A tyrosine on one helix of the target, the Streptococcus 50S ribosomal protein L7/L12, marks this site: both CDR1 and CDR3 of the starting nanobody rest against it. All structures and binding effects here are model predictions, and experiments could tell a different story.

Target: MLDIRIETIDTKSMTYKILRKYSALPFSQLKLRIENHDPVMVVDDLKLDELRRVRELIYELSGIGTEVTIKDSTGIITLGVLHNIISSYEGIMADIEELDALIFDEED

Starting nanobody: QLQLVESGGGLVQAGGSMRLSCAASGSFDSYFQGWHRQAPGKQRELVAAIVSGGPLYDDSVKGRFTISRDNTKNTVYLQMNSLKVEDTAVYYCARIDRSADLTIYWGQGTQVTVSS

Predicted structure:
């Protein structure tokens, strides 16, 4: 499991607008979690689509100046590490697609 | 190598309008395209952004400023109306692209001065 925490103390309305696109939590719960340094989002780090959504969230927050912490079972990880995990899964999916194309070409 | 070039700043009277432009040297997808500003003695703050869900604005500029993008020119615009003296700052465009380079790219900045 991978969790996301907001580190910016003075959290602006734009941060909540972005968070509400990715989290089902209501505003009051997001605010409470940020104040308590609890995760605002927890995702399955085995699901490529969930990791891609987390990457999108974190870069949008980074662009508006909101600091975030990413944590997995090994501890705090960087955006670069998250990107590398996603790239690894994308490489595996590309290899599977290439193999599937070869199988279809043989069914003439 | 991504380069961002801001233009359109200058001197304007309070109540006036100004349009800032930010042209990029390459064409590509981005996670973030937006404008920050820095007033004398203050920290750089976000003004407006285009993210996946559309435009976002700081509360201080909502209803007065409009961010837009022309993808054919790879240019982001900030239309600033009803300008106030408090809007005086150096305005910086910023972009985070979807390439393997995970860096925030900043423009050089353009001065906007609003006189009373």

Numbering is sequential along each chain, with no antibody scheme. The tyrosine is target Tyr59, met by binder Tyr31, Ile96 and Leu102. Nearby, binder Arg98 pairs with target Glu56, and binder Phe32 covers target Gly63 and Ile64. In CDR2, Ser52 hydrogen-bonds to target Lys21, Tyr22 and Glu60, while Leu56 lies against target Met14, Lys17 and Ile18.

R98Y+A100P+I104F has a positive predicted effect and becomes the working design. CDR3 gives up its salt bridge to target Glu56, but Pro100 now meets target His83 and Phe104 covers target Gly63. The backbone of binder Ser99 also gains a hydrogen bond to target Tyr59. Broader packing may outweigh the lost polar contacts, though no single mutation can be credited.

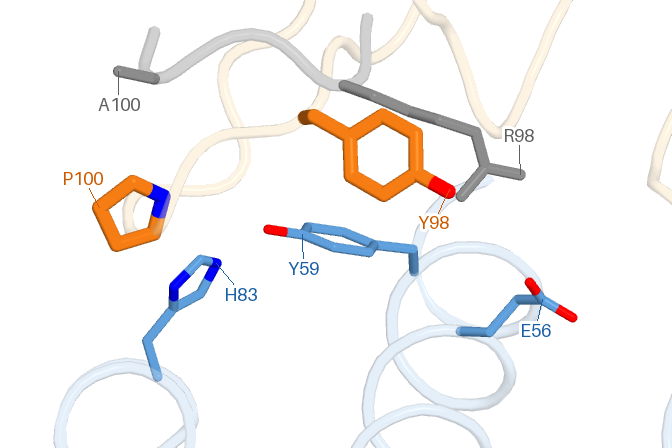
A100P and R98Y (old side chains gray, new orange) by target Glu56, Tyr59 and His83 (blue), with the old binder laid onto the new pose. These views use one predicted model apiece and draw its polar contacts as dashes; the text follows the consensus of the predictions, so the two can differ.

For L56Y+I96P+Y98R, the predicted effect is strongly negative. The variant enlarges the leucine facing target Met14 and Ile18 and replaces two neighbours of target Tyr59. No reliable binding mode emerges, so the new contacts are unknown.

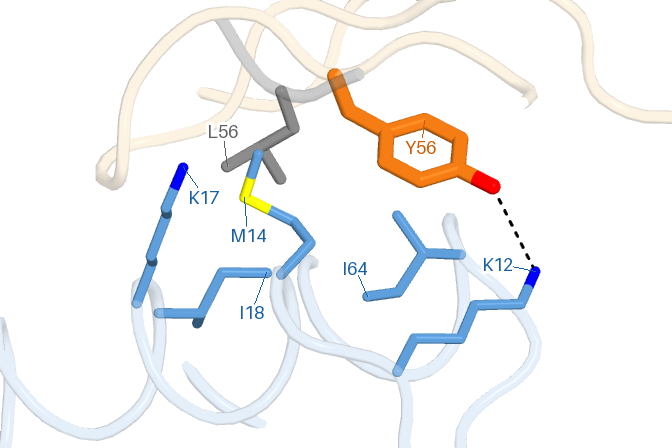
L56Y near target Met14, Lys17 and Ile18.

L56Y+P100A+F104I also has a strongly negative predicted effect. Besides changing binder Leu56, it removes the side chains that had reached target His83 and Gly63. The nanobody cannot be placed with confidence, and either loop could be responsible.

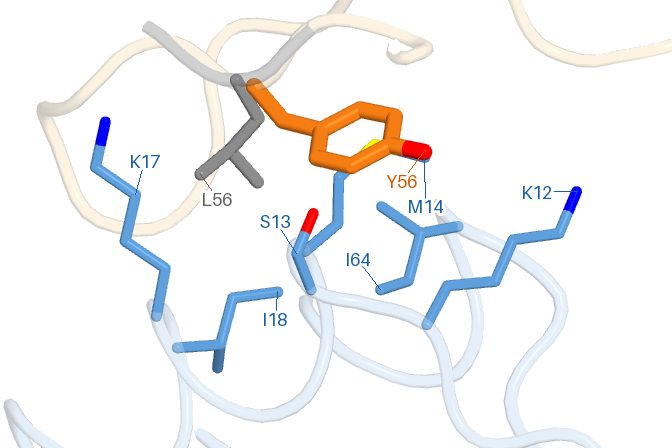
L56Y overlaid on the earlier pose, by target Met14, Lys17 and Ile18.

Y57A+P100S+F104Y is predicted to be about neutral, so the working design stays. Binder position 57 remains peripheral, Ser100 keeps the contact with target His83, and Tyr104 trades packing on target Gly63 for a hydrogen bond to its backbone. Much the same surface stays covered.

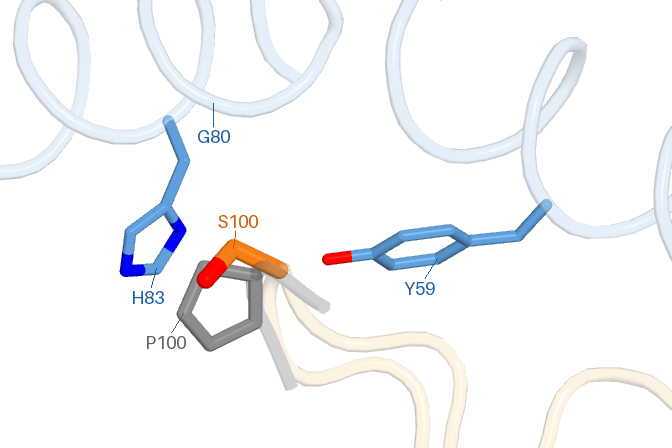
P100S beside target Tyr59, Gly80 and His83.

With Y31S+L56Y+P100A, the predicted effect is strongly negative. The ring that CDR1 held against target Glu56 and Tyr59 is gone, and the complex is uncertain. All three variants carrying L56Y end this way, which suggests that tyrosine fits poorly beside target Met14 and Ile18, although it is never tested alone.

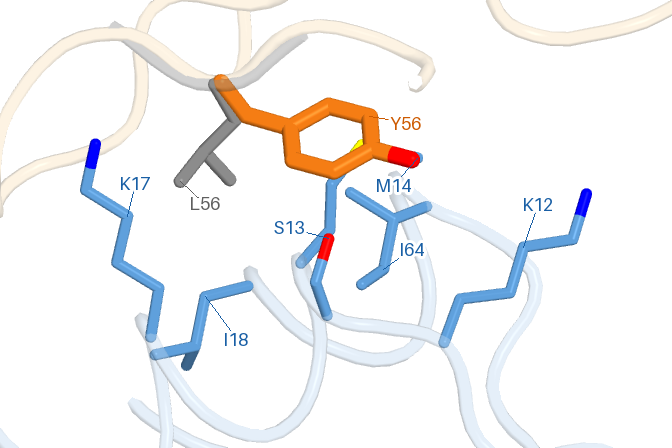
L56Y set on the earlier pose, facing target Met14, Lys17 and Ile18.

G53D+P100S gives a negative predicted effect. Binder Asp53 forms a salt bridge with target Lys21, which glycine only grazed, but Ser100 lets go of target His83, and hydrogen bonds to target Tyr22 and Tyr59 disappear. The new charge pair apparently does not repay those losses.

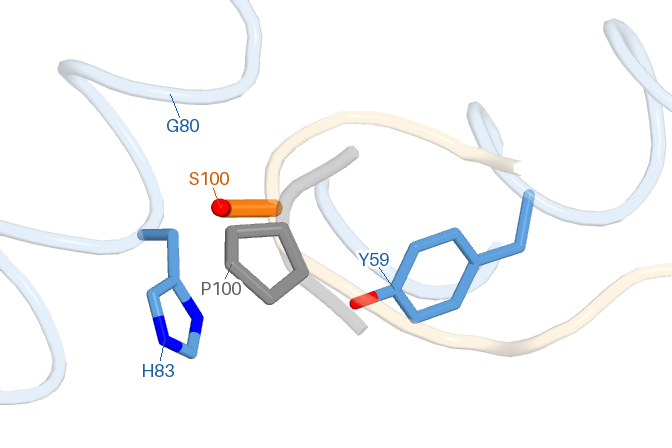
P100S near target Tyr59, Gly80 and His83.

The predicted effect of S52G+D58P is strongly negative. CDR2 loses the serine hydroxyl and the aspartate that paired with target Lys12, and no dependable pose remains. Proline might also distort the backbone, but this pair cannot separate the causes.

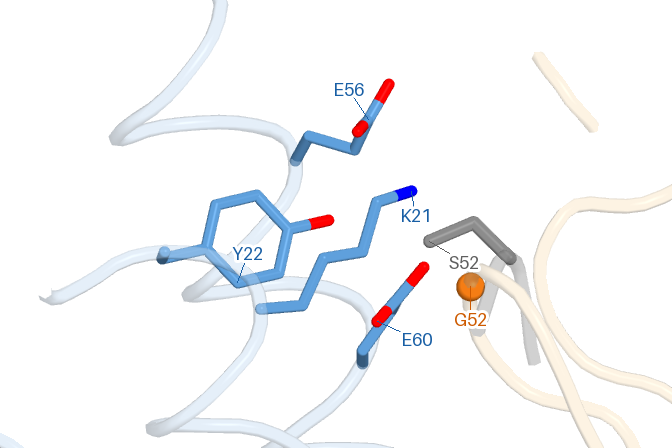
S52G overlaid on the earlier pose, near target Lys21, Tyr22 and Glu60.

G53Q+F104L likewise comes out strongly negative in prediction. It adds bulk beside target Lys21 and takes a flat ring off target Gly63. Crowding or lost packing could be at fault, but the modelled complex is too uncertain to tell.

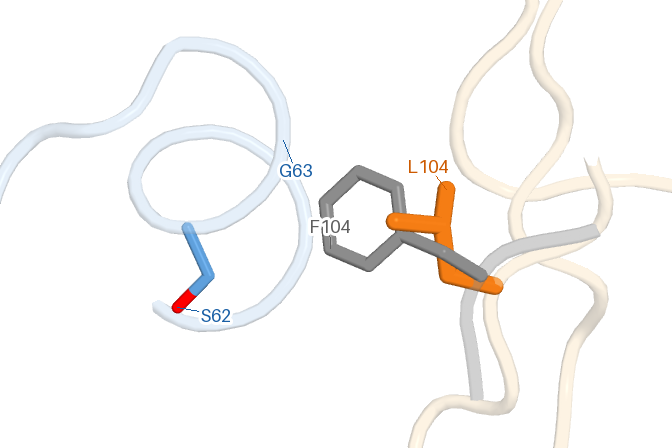
F104L laid onto the earlier pose, by target Ser62 and Gly63.

For S52G+I96A the predicted effect is positive, and both mutations enter the working design. Binder Gly52 gives up the serine's hydrogen bonds and Ala96 no longer reaches target Tyr59, while binder Tyr98 gains a hydrogen bond to target Glu56. Smaller residues may let the loops settle differently. Since S52G is tolerated here, D58P becomes the likelier culprit in the earlier pair.

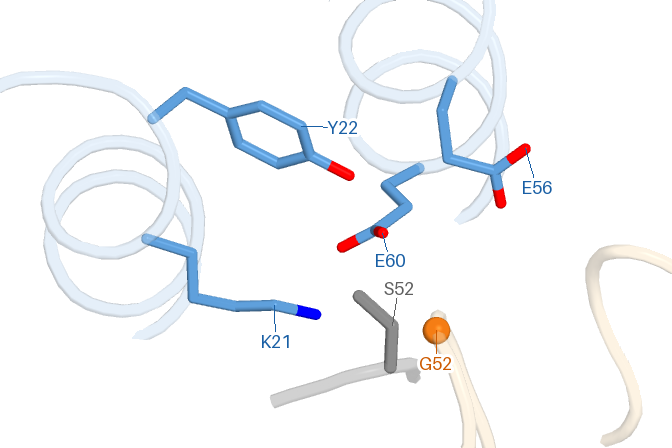
S52G opposite target Lys21, Tyr22 and Glu60.

V51F+S99A has a strongly negative predicted effect. Binder Val51 rested on target Glu60, and phenylalanine extends to target Ile18, Gly63 and Ile64 as well. Ala99 keeps the backbone hydrogen bond to target Tyr59. The added contacts do not explain the decline, though the ring may be too large for this space.

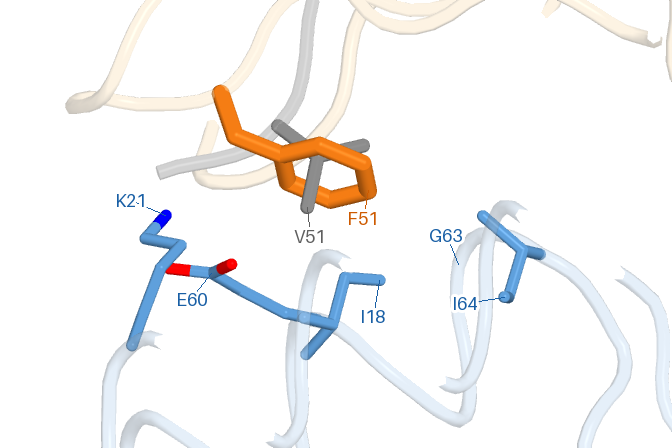
V51F among target Ile18, Glu60, Gly63 and Ile64.

D97P brings a positive predicted effect and is carried forward. Neither residue holds a stable contact with the target, but binder Tyr31 now also reaches target Gly63. Proline restricts the backbone and may hold CDR3 in a useful shape.

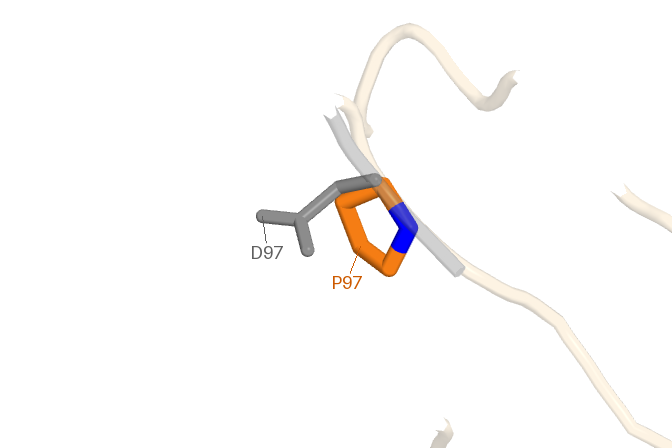
D97P, with no target residue close enough to draw.

With Y57I+Y98I, the predicted effect is negative. Binder position 57 only brushes target Met14 either way. Ile98 still lies against target Tyr59 but loses the tyrosine's packing and hydrogen bond with target Glu56, the more plausible source of the cost.

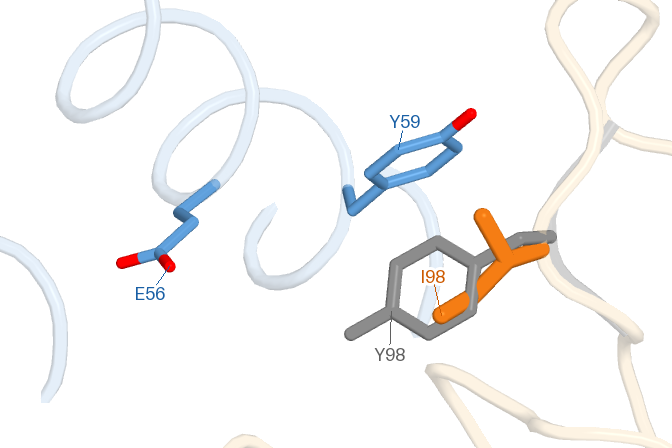
Y98I beside target Glu56 and Tyr59.

The predicted effect of P100L is positive, and the variant becomes the working design. Proline met target His83, whereas leucine spans both His83 and Gly80. The longer nonpolar side chain probably fills the room that glycine leaves on this helix.

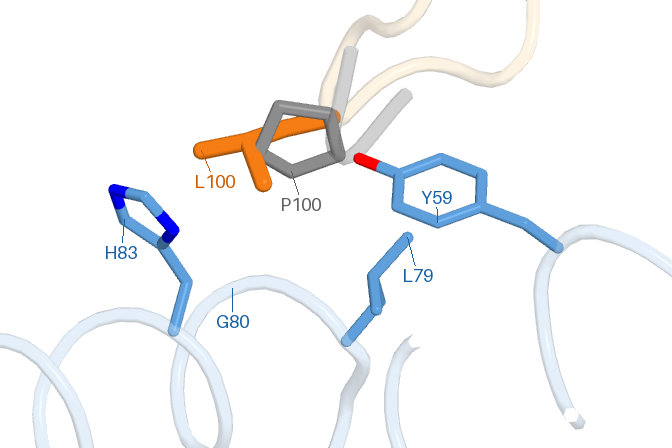
P100L near target Leu79, Gly80 and His83.

G52E+Y57L+D58N yields a negative predicted effect. All three binder positions touch the target only lightly, before and after, so the contacts offer little explanation. One possibility is that the new glutamate sits unfavorably near target Glu60.

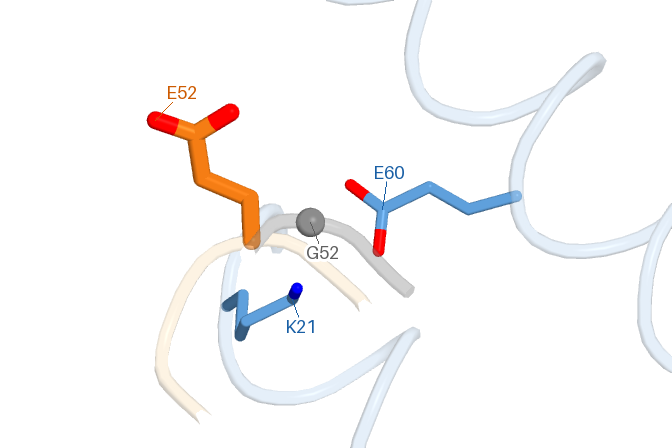
G52E by target Lys21 and Glu60.

For Y57N, the predicted effect is roughly neutral, and the working design keeps its tyrosine. Both side chains merely graze target Met14, consistent with a position that adds little to the interface.

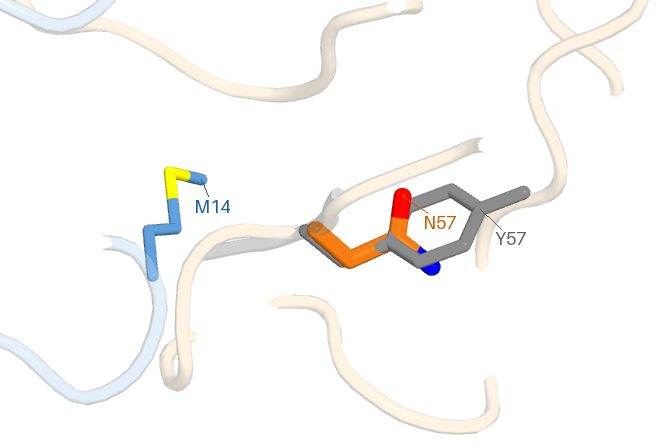
Y57N next to target Met14.

Y31G+F32L+D58I has a strongly negative predicted effect. CDR1 loses both rings that covered target Tyr59 and Gly63, whereas binder Asp58 was by now only skimming target Met14. The rings are the likelier loss, though there is no trustworthy pose to confirm it.

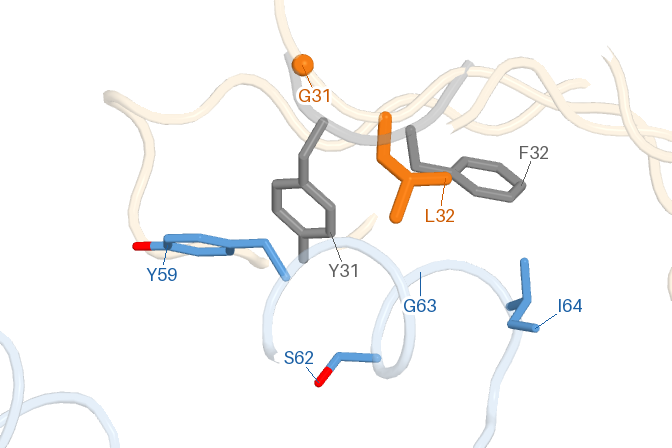
F32L and Y31G on the earlier pose, by target Tyr59, Ser62, Gly63 and Ile64.

With F32T alone, the predicted effect is negative. Threonine still touches target Gly63 and even hydrogen-bonds to its backbone. However, binder Tyr98 loses its hold on target Glu56, and binder Lys62 approaches the like charge of target Lys17. The phenylalanine may help seat the whole nanobody.

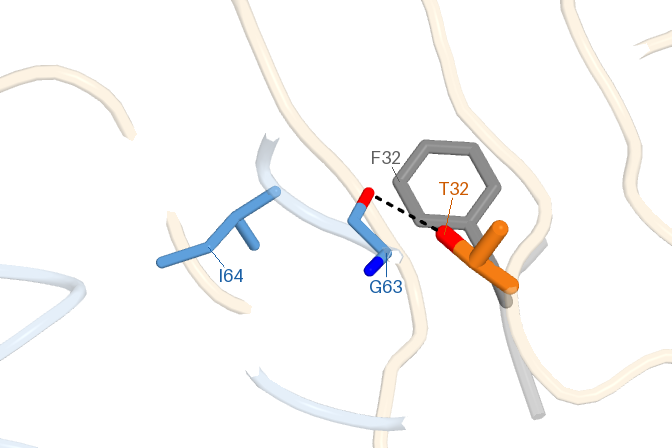
F32T against target Gly63 and Ile64.

Y98A produces a strongly negative predicted effect. Alanine still meets target Tyr59 but cannot reach target Glu56. Binder Ser99 also loses its hydrogen bond to Tyr59, and Leu100 slips off target Gly80, suggesting that the tyrosine braces the rest of CDR3.

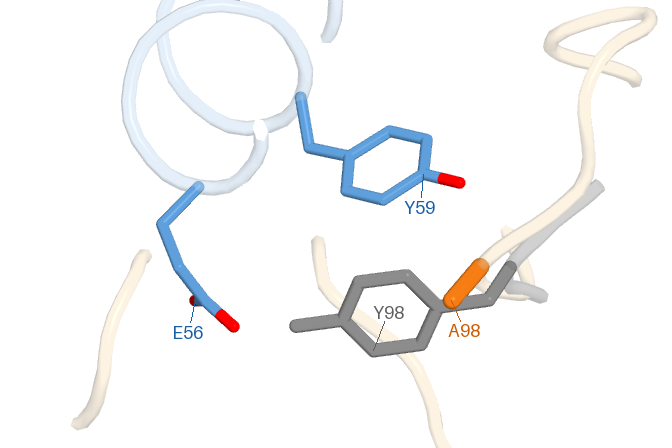
Y98A facing target Glu56 and Tyr59.

For Y31F+F32N+L100Y, the predicted effect is strongly negative. Binder Phe31 no longer rests on target Tyr59 and Gly63, while Asn32 stays on Gly63 and hydrogen-bonds to the Tyr59 backbone. Binder Tyr100 keeps the leucine's contacts, so the CDR1 changes seem the more probable cause.

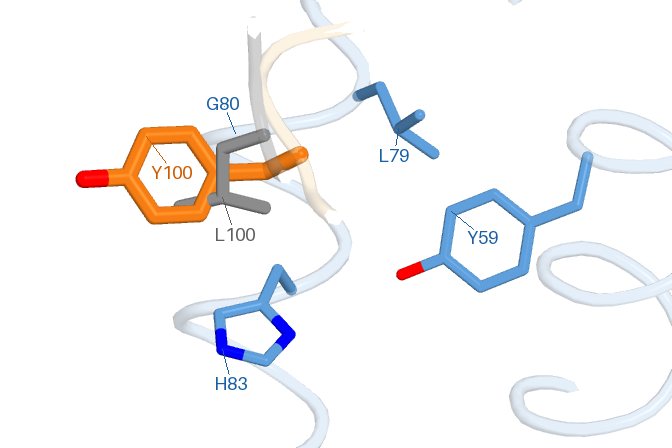
L100Y near target Leu79, Gly80 and His83.

The best design overall carries S52G+I96A+D97P+R98Y+A100L+I104F. Relative to the start, the predicted effect is strongly positive, and the interface is modelled with confidence.

Final nanobody: QLQLVESGGGLVQAGGSMRLSCAASGSFDSYFQGWHRQAPGKQRELVAAIVGGGPLYDDSVKGRFTISRDNTKNTVYLQMNSLKVEDTAVYYCARAPYSLDLTFYWGQGTQVTVSS

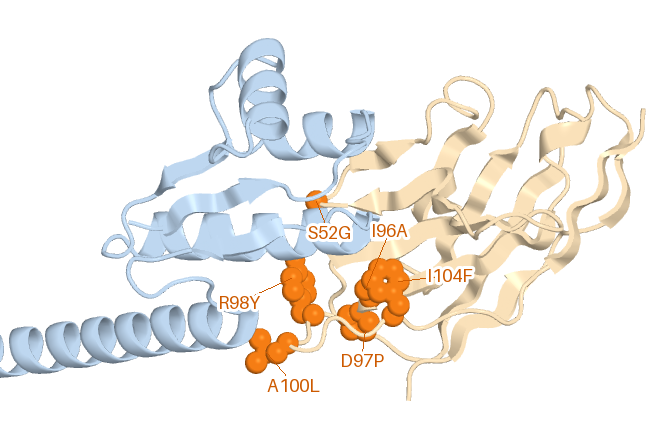
The final complex, with the target pale blue, the binder pale orange and the side chains that differ from the start as orange spheres.

The predictions favor aromatic and nonpolar cover along the target helix bearing Glu56, Tyr59 and Gly63. Binder position 98 does best with tyrosine, which packs against Tyr59 and hydrogen-bonds to Glu56. The binder rings of Tyr31, Phe32 and Phe104 gather over target Gly63, where the absence of a side chain lets them come close. Binder Leu100 and Leu102 extend the packing to target Leu79, Gly80 and His83, while Leu46 and Leu56 cover the patch around target Met14. Proline is favored at binder position 97, as are small residues at 52 and 96 when introduced together, and position 57 is tolerant.

The predictions argue against shrinking binder Tyr98 or replacing the CDR1 rings with small or polar residues. Larger side chains at 51, 53 and 56, and proline at 58, also look unfavorable, though that evidence comes only from combined mutations. An added salt bridge or hydrogen bond is no assurance of better predicted binding here when existing packing is lost with it.